A binder for this site has to cover exposed nonpolar side chains while accommodating the charged residues and backbone groups around them, which are costly to strip of water unless they find a new partner. The site, a mix of helix, strand and loop, belongs to a putative quinol monooxygenase from Mycobacterium sp. Every verdict on binding here comes from a prediction of the interface, and neither structures nor outcomes are measured.

Target sequence: MAANNEVVLIAEATALPGKHDDLRHAFDILVRQTRAEEGVNAFILHEARDKPGHFMLYEVYRDQSAVEAHFATAHFGAIVKALAEFAEGGVPRLTYYTETGS

The starting design, an 85-residue minibinder: MKYSKDEALQKILKILLKIVKGGPKSYKESDLREAARIAKENGFNLDYIKNMFLATLKVAFDPEDEDYRRLHDRIEKVFKEEISR

Predicted complex (target, then binder):
Amino acid sequence: MAANNEVVLIAEATALPGKHDDLRHAFDILVRQTRAEEGVNAFILHEARDKPGHFMLYEVYRDQSAVEAHFATAHFGAIVKALAEFAEGGVPRLTYYTETGS
Amino acid sequence: MKYSKDEALQKILKILLKIVKGGPKSYKESDLREAARIAKENGFNLDYIKNMFLATLKVAFDPEDEDYRRLHDRIEKVFKEEISR
Repeated sequence: MAANNEVVLIAEATALPGKHDDLRHAFDILVRQTRAEEGVNAFILHEARDKPGHFMLYEVYRDQSAVEAHFATAHFGAIVKALAEFAEGGVPRLTYYTETGS
Repeated sequence: MKYSKDEALQKILKILLKIVKGGPKSYKESDLREAARIAKENGFNLDYIKNMFLATLKVAFDPEDEDYRRLHDRIEKVFKEEISR
């Protein structure tokens, strides 16, 4: 596995009260569509065990160009719209990571 | 990569989301320029950030809406100008 160029992105969002299923559905669609992208090595949705409606995406991209290509897709546009409607604060919390090589 | 790239992306997304929520007439040109400037200063490819805006707004708005078409053209112009600076 050639990990030196890979980009790890962690995305978190919490659904508004009553919007858990709507946001989950939007994320399920995003996951399915994103996994078809060539530059995406992992894209795995998690929900917090003790906080229903709190979601986390573990995302691994081949390189920075793949991250930016993902941002330009229609399915990324759709999740941004869904977050505006269904998520607390209307935005995800995004954190970039660099693999340490361990 | 430092925290500035994470924060830059958050700020850019907040600008985009404000437009999505407010409609195609709700934008300020200064916000579009701020998004482009933040992207440039923090190492993002400006064409990709422009395309993120355009792809999102194409989903959010009616492509035959004149206000949307004006917004689309304004985004193209603002990002083109910031690439040139």

Each variant is made from, and compared with, the parent sequence, meaning the best design up to that point. Edited residues are always the binder's, and target residues are identified as such.

## Variant 1: position 60

Leucine in place of Ala60, in helix 3, is computed to be unfavorable. Neither design can be placed reliably on the target, so no contacts explain the difference.

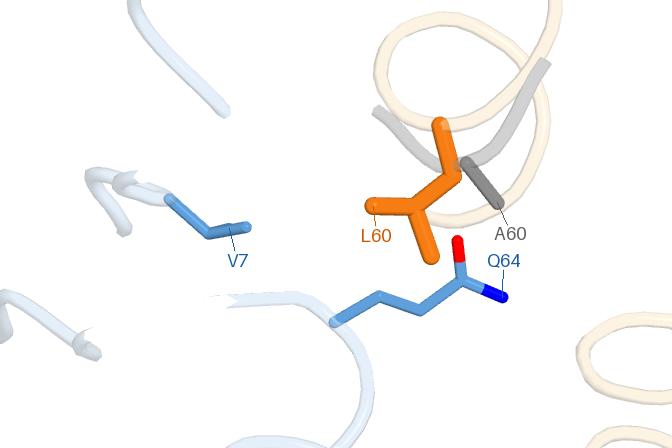
Leucine in place of Ala60 near target Val7 and Gln64, with the old binder laid onto the new pose, the old side chain gray, the new one orange and target residues blue. Each close-up shows one of several predicted models, with close polar atoms joined by dashes; the description keeps to bonds found in a majority of the models.

## Variant 2: position 13

With valine in place of Leu13, in helix 1, the design is predicted to bind worse. Valine is shorter and less suited to a helix, but without a trustworthy pose for either design, the cause is unclear.

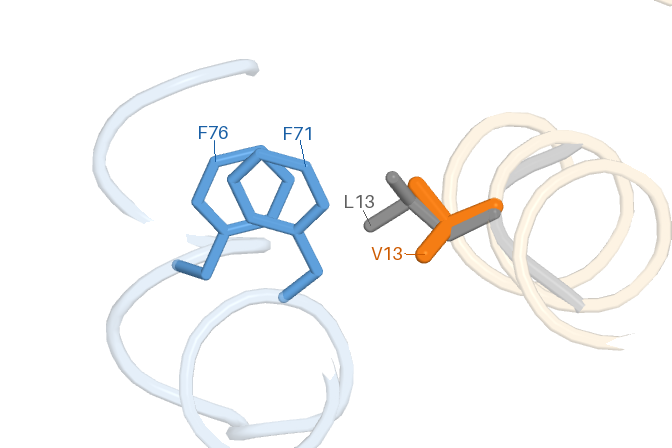
Valine in place of Leu13 near target Phe71 and Phe76, with the old binder laid onto the new pose.

## Variant 3: position 13

Phenylalanine in place of Leu13 is also computed to be unfavorable. The binder's placement remains uncertain, so the result cannot be traced to the fit of the larger ring. The starting design is still the parent sequence.

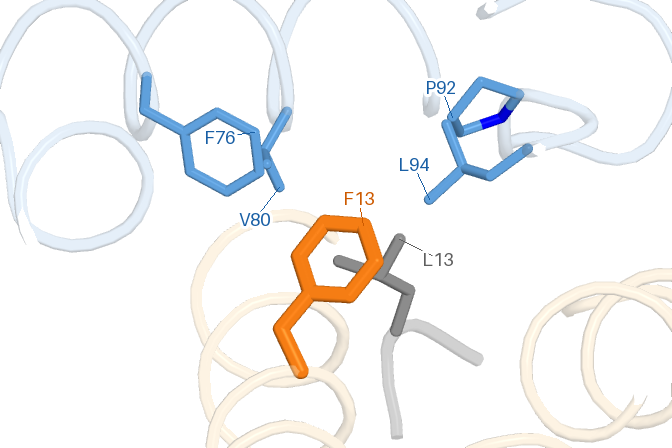
Phenylalanine in place of Leu13, with target Phe76, Val80, Pro92 and Leu94.

## Variant 4: position 6

Serine in place of Asp6, in helix 1, is predicted to bind far better. The binder now takes a well-defined position, with Ser6 hydrogen-bonded to the backbone of target Tyr96, in a strand.

A small, neutral hydroxyl can donate or accept a hydrogen bond at close range. Aspartate is harder to strip of water and cannot donate to a backbone carbonyl, which may explain the difference. Ser6 enters the parent sequence.

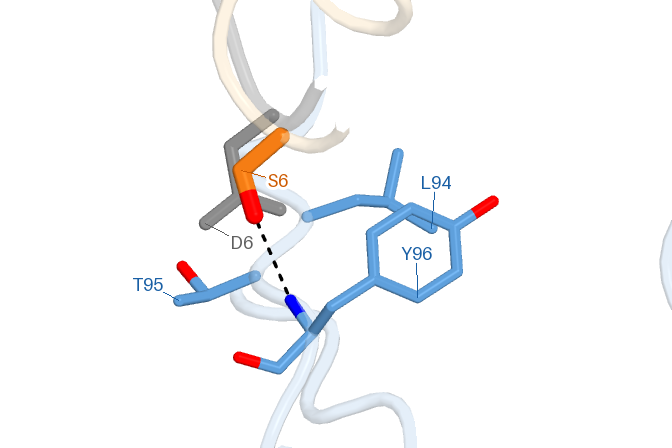
Serine in place of Asp6, with target Leu94, Thr95 and Tyr96.

## Variant 5: positions 44, 48 and 51

Tryptophan in place of Phe44, aspartate in place of Tyr48 and phenylalanine in place of Asn51 are together computed to be strongly unfavorable. In the parent sequence, the loop residue Phe44 rests against target Glu68. In helix 3, Tyr48 covers target Glu68 and Ala69, and Asn51 grazes target Ala72.

The variant has no dependable pose. Asp48 might repel the target glutamate, or the larger rings might crowd the interface, but these effects cannot be separated.

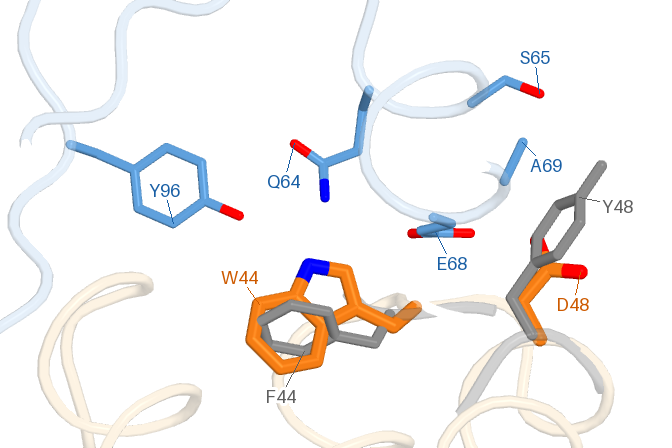
Tryptophan in place of Phe44 and aspartate in place of Tyr48, with target Gln64, Ser65, Glu68, Ala69 and Tyr96.

## Variant 6: position 44

Aspartate in place of Phe44 is computed to be favorable. The ring's contact with target Glu68 disappears, and the aspartate finds no lasting partner. Lys5 also leaves target Gln64, Ala60 leaves target Lys81, and Asn45 loses its backbone hydrogen bond to target Glu68.

In exchange, Leu17 reaches target Leu83, Ala55 meets target Ala72, and Val59 meets target Ala74. Releasing the loop may let the helices settle onto nonpolar surface in this background. Asp44 is carried forward.

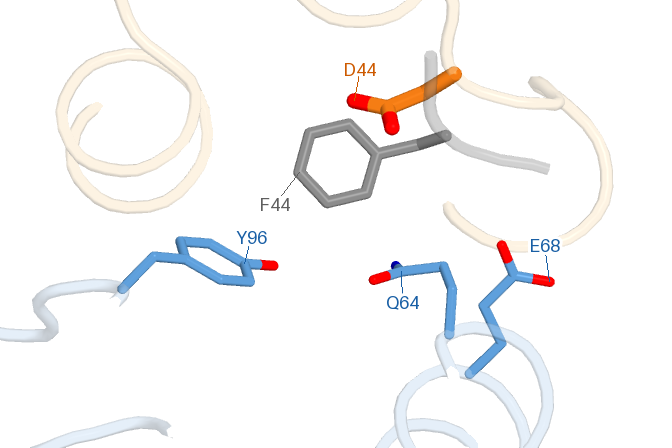
Aspartate in place of Phe44, with target Gln64, Glu68 and Tyr96.

## Variant 7: position 55

Leucine in place of Ala55, in helix 3, is predicted to bind worse. Either side chain touches target Ala72, and leucine reaches nothing further. The extra bulk probably has no pocket to fill, and Ala55 stays.

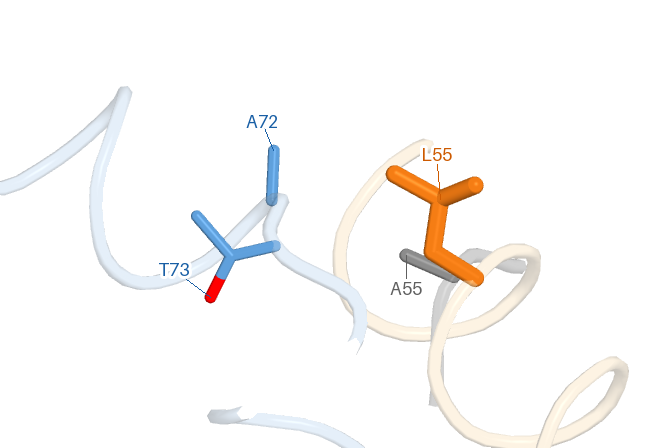
Leucine in place of Ala55, with target Ala72 and Thr73.

## Variant 8: position 52

Phenylalanine in place of Met52, in helix 3, is computed to be highly unfavorable. Methionine lies against target Phe71 and Phe76, whereas the variant cannot be positioned with confidence. A flexible, unbranched chain can adapt to these aromatic rings in a way that a rigid ring probably cannot.

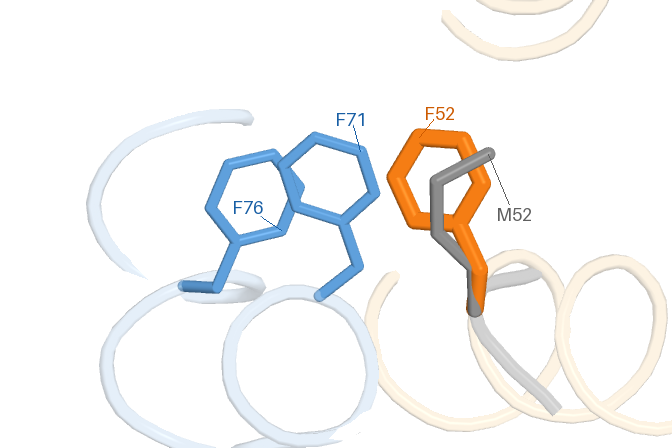
Phenylalanine in place of Met52, with target Phe71 and Phe76.

## Variant 9: position 10

Arginine in place of Gln10, in helix 1, leaves predicted binding about the same. Glutamine hydrogen-bonds to the backbone of target Pro92 and Leu94. Arginine keeps only the bond to target Leu94 but lies along target Arg93, while Lys21 gains contact with target Ala84. The gains and the loss appear to cancel, and Gln10 is retained.

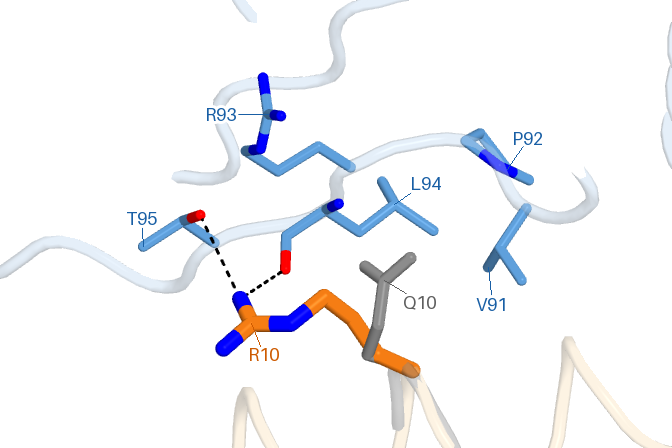
Arginine in place of Gln10, with target Val91 through Thr95.

## Variant 10: position 13

Valine in place of Leu13, now in a parent sequence carrying Ser6 and Asp44, is computed to be roughly neutral. Leucine contacts target Phe76 and Leu94, while valine contacts target Pro92 and Leu94. The binder's Leu9 also picks up the target's own Leu9.

This exchange of partners may offset the shorter side chain. The same edit is unfavorable in variant 2, so its computed effect depends on the background. Leu13 stays.

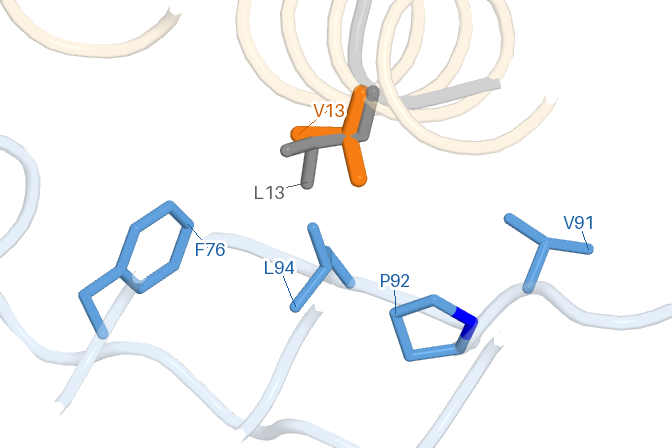
Valine in place of Leu13, with target Phe76, Val91, Pro92 and Leu94.

## Variant 11: position 48

With isoleucine in place of Tyr48, the design is predicted to bind worse. Tyrosine spans target Glu68 and Phe71 in this parent sequence, but isoleucine reaches only the glutamate. The shorter, branched side chain seems a poor substitute for a broad ring lying across the target helix.

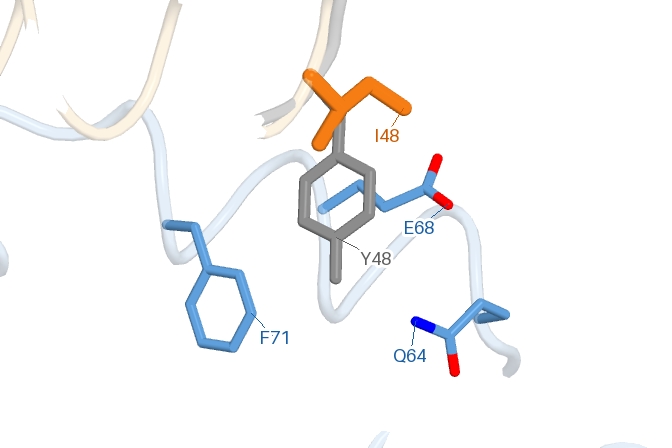
Isoleucine in place of Tyr48, with target Gln64, Glu68 and Phe71.

## Variant 12: position 17

Valine in place of Leu17, in helix 1, is predicted to bind better. Valine keeps leucine's contacts with target Ala84, Gly90 and Val91 and gives up target Val80 and Leu83. Nearby, Lys21 takes over from Val20 against target Ala84.

A compact side chain may sit more comfortably where the target helix meets the loop, even though it touches less. Val17 joins the parent sequence.

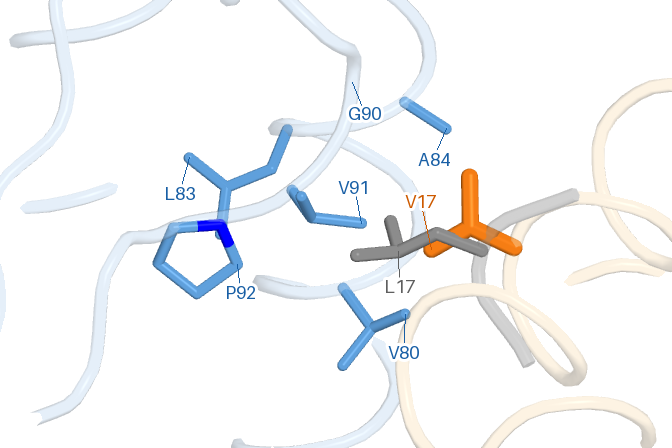
Valine in place of Leu17, with target Val80, Leu83, Ala84, Gly90, Val91 and Pro92.

## Variant 13: position 56

Leucine in place of Thr56, in helix 3, is computed to be strongly unfavorable. Threonine sits against target Gly77 and Val80, and leucine extends to target Lys81 as well. Leu13 gains target Pro92, but Val20 loses target Lys81 and Val59 loses target Gly77.

A surface glycine lets another helix approach closely, so a longer side chain opposite it plausibly props the helices apart.

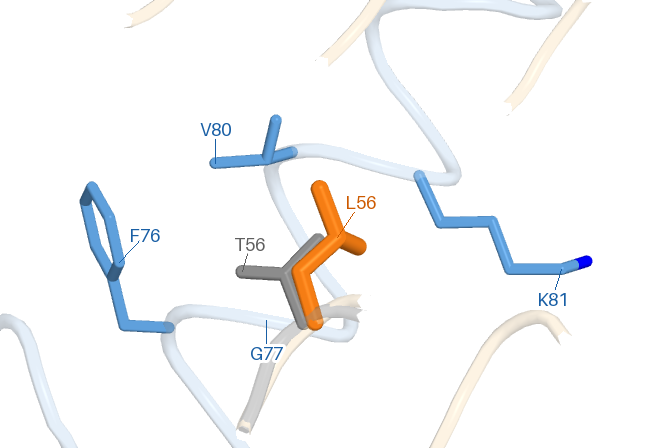
Leucine in place of Thr56, with target Phe76, Gly77, Val80 and Lys81.

## Variant 14: position 58

Alanine in place of Lys58, in helix 3, makes little difference to predicted binding. Neither residue has a persistent contact with the target, and both suit a helix, which likely accounts for the tolerance. The parent sequence keeps lysine.

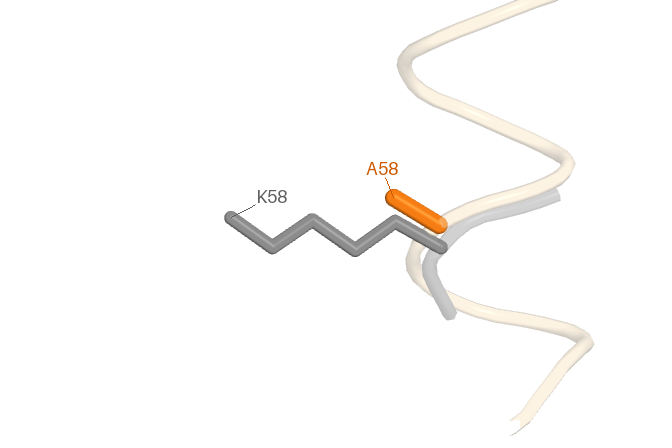
Alanine in place of Lys58, with no target residue near enough to be drawn.

## Variant 15: positions 21, 59 and 60

With alanine in place of Lys21, phenylalanine in place of Val59 and tyrosine in place of Ala60, the design is predicted to bind far worse. In the parent sequence, Lys21 contacts target Ala84, Val59 nestles against target Ala74, Gly77 and Ala78, and Ala60 skims target Lys81.

The variant loses its well-defined placement. Large rings may not fit where helix 3 runs close to such small target residues, though the loss of Lys21 could also matter.

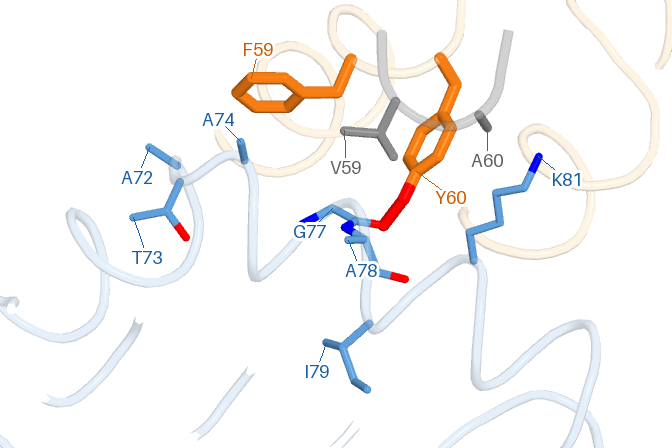
Phenylalanine in place of Val59 and tyrosine in place of Ala60, with target residues including Ala74, Gly77, Ala78 and Lys81.

## Variant 16: positions 10, 52 and 55

Aspartate in place of Gln10, leucine in place of Met52 and isoleucine in place of Ala55 are jointly computed to be very unfavorable. Position 10 loses its hydrogen bonds to the backbone of target Pro92 and Leu94 and only brushes target Val91 and Pro92. Leu52 keeps target Phe76 but misses target Phe71. Ile55 still meets target Ala72, and Leu13 gains target Pro92.

Lost hydrogen bonding, poorer coverage of the aromatic patch and bulk at position 55 could all contribute, and none can be singled out.

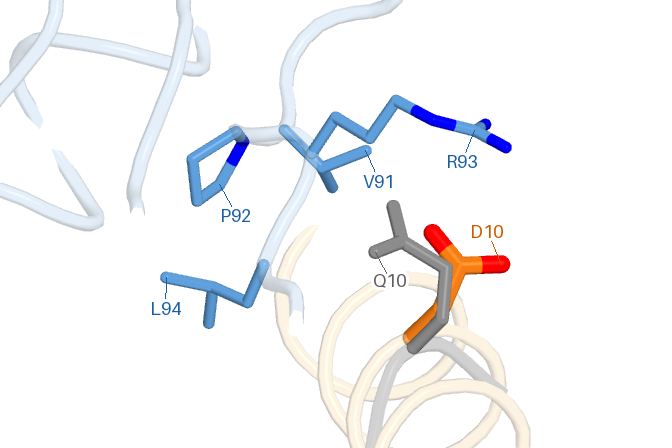
Aspartate in place of Gln10, with target Val91, Pro92, Arg93 and Leu94.

## Variant 17: positions 9, 10 and 44

Isoleucine in place of Leu9, asparagine in place of Gln10 and phenylalanine in place of Asp44 are together computed to be favorable. In helix 1, Ile9 keeps target Phe71 and Leu94 but releases target Tyr96. Asn10 rests against target Leu94 and bonds to its backbone, without glutamine's bond to target Pro92.

Phe44 again covers target Glu68, Asn45 regains its backbone hydrogen bond to that residue, and Lys5 returns to target Gln64. Tyr48 trades target Phe71 for target Ala69, Val20 leaves target Lys81, and Ala55 leaves target Ala72.

Since removing Phe44 is computed to help in variant 6, its value may depend on the helix 1 edits, or those edits may outweigh a cost. All three are carried forward.

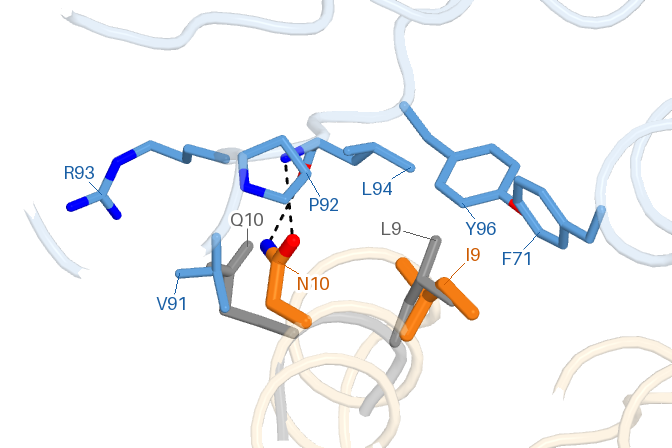
Isoleucine in place of Leu9 and asparagine in place of Gln10, with target residues including Phe71, Pro92, Leu94 and Tyr96.

## Variant 18: positions 21, 44 and 60

Leucine in place of Lys21, glutamate in place of Phe44 and glutamate in place of Ala60 give a design predicted to bind much worse. Glu60 forms a salt bridge with target Lys81, but Leu21 hardly reaches target Ala84 and Glu44 loses hold of target Glu68.

The binder moves on the target. Lys5 leaves target Gln64 and Tyr96, Ile9 exchanges target Phe71 for target Tyr96, Val20 meets target Lys81, and Asn51 meets target Glu68. The salt bridge apparently cannot repay this rearrangement, although no single edit can be blamed.

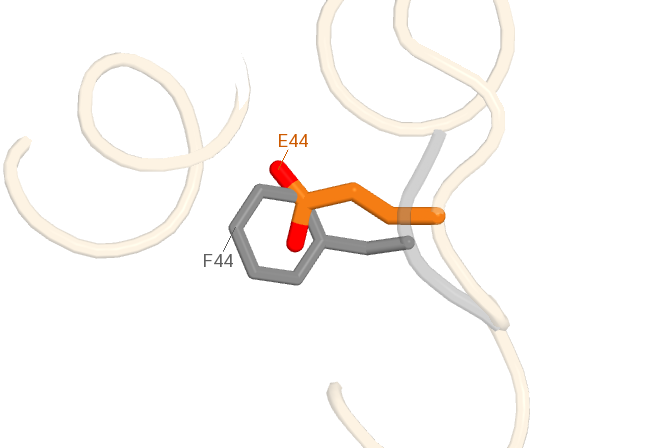
Glutamate in place of Phe44, with the old binder laid onto the new pose and no target residue near enough to be drawn.

## The resulting design

Variant 17 is the best overall and is predicted to bind far better than the start, with a confidently modelled interface. It differs from the start by Ser6, Ile9, Asn10 and Val17, position 44 having returned to phenylalanine.

Final sequence: MKYSKSEAINKILKILVKIVKGGPKSYKESDLREAARIAKENGFNLDYIKNMFLATLKVAFDPEDEDYRRLHDRIEKVFKEEISR

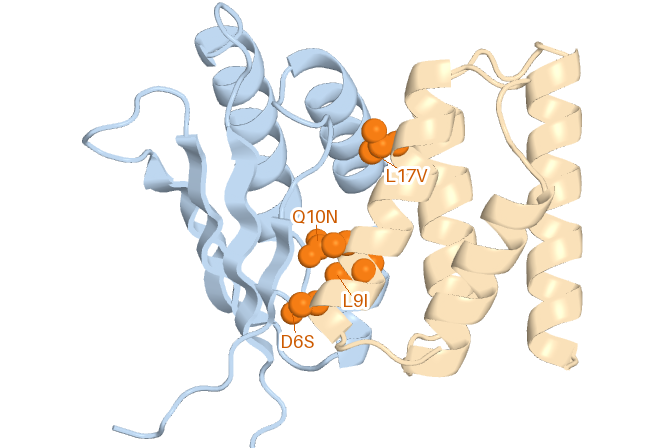
The whole final complex, with the target pale blue, the binder pale orange and side chains that differ from the start as orange spheres.

## What this target wants

The predictions favor neutral polar side chains that hydrogen-bond to the target strand's backbone. Ser6, at target Tyr96, gives the largest computed gain, and asparagine or glutamine at position 10 serves target Leu94, with arginine tolerated.

Beside these, they favor nonpolar side chains of moderate size. Ile9, Leu13 and the flexible Met52 cover target Phe71, Phe76 and Leu94, and the compact Val17 fits against target Ala84, Gly90 and Val91. Tyr48 lies over target Glu68, as does Phe44, whose value appears to depend on context. Along target Ala72 to Lys81, the preference is for small residues such as Ala55, Thr56 and, less certainly, Val59.

The predictions argue against extra bulk at positions 55, 56 and 60, a rigid ring at 52 and a shorter, branched residue at 48. They also disfavor aspartate facing the target strand, clearly at position 6 and possibly at position 10.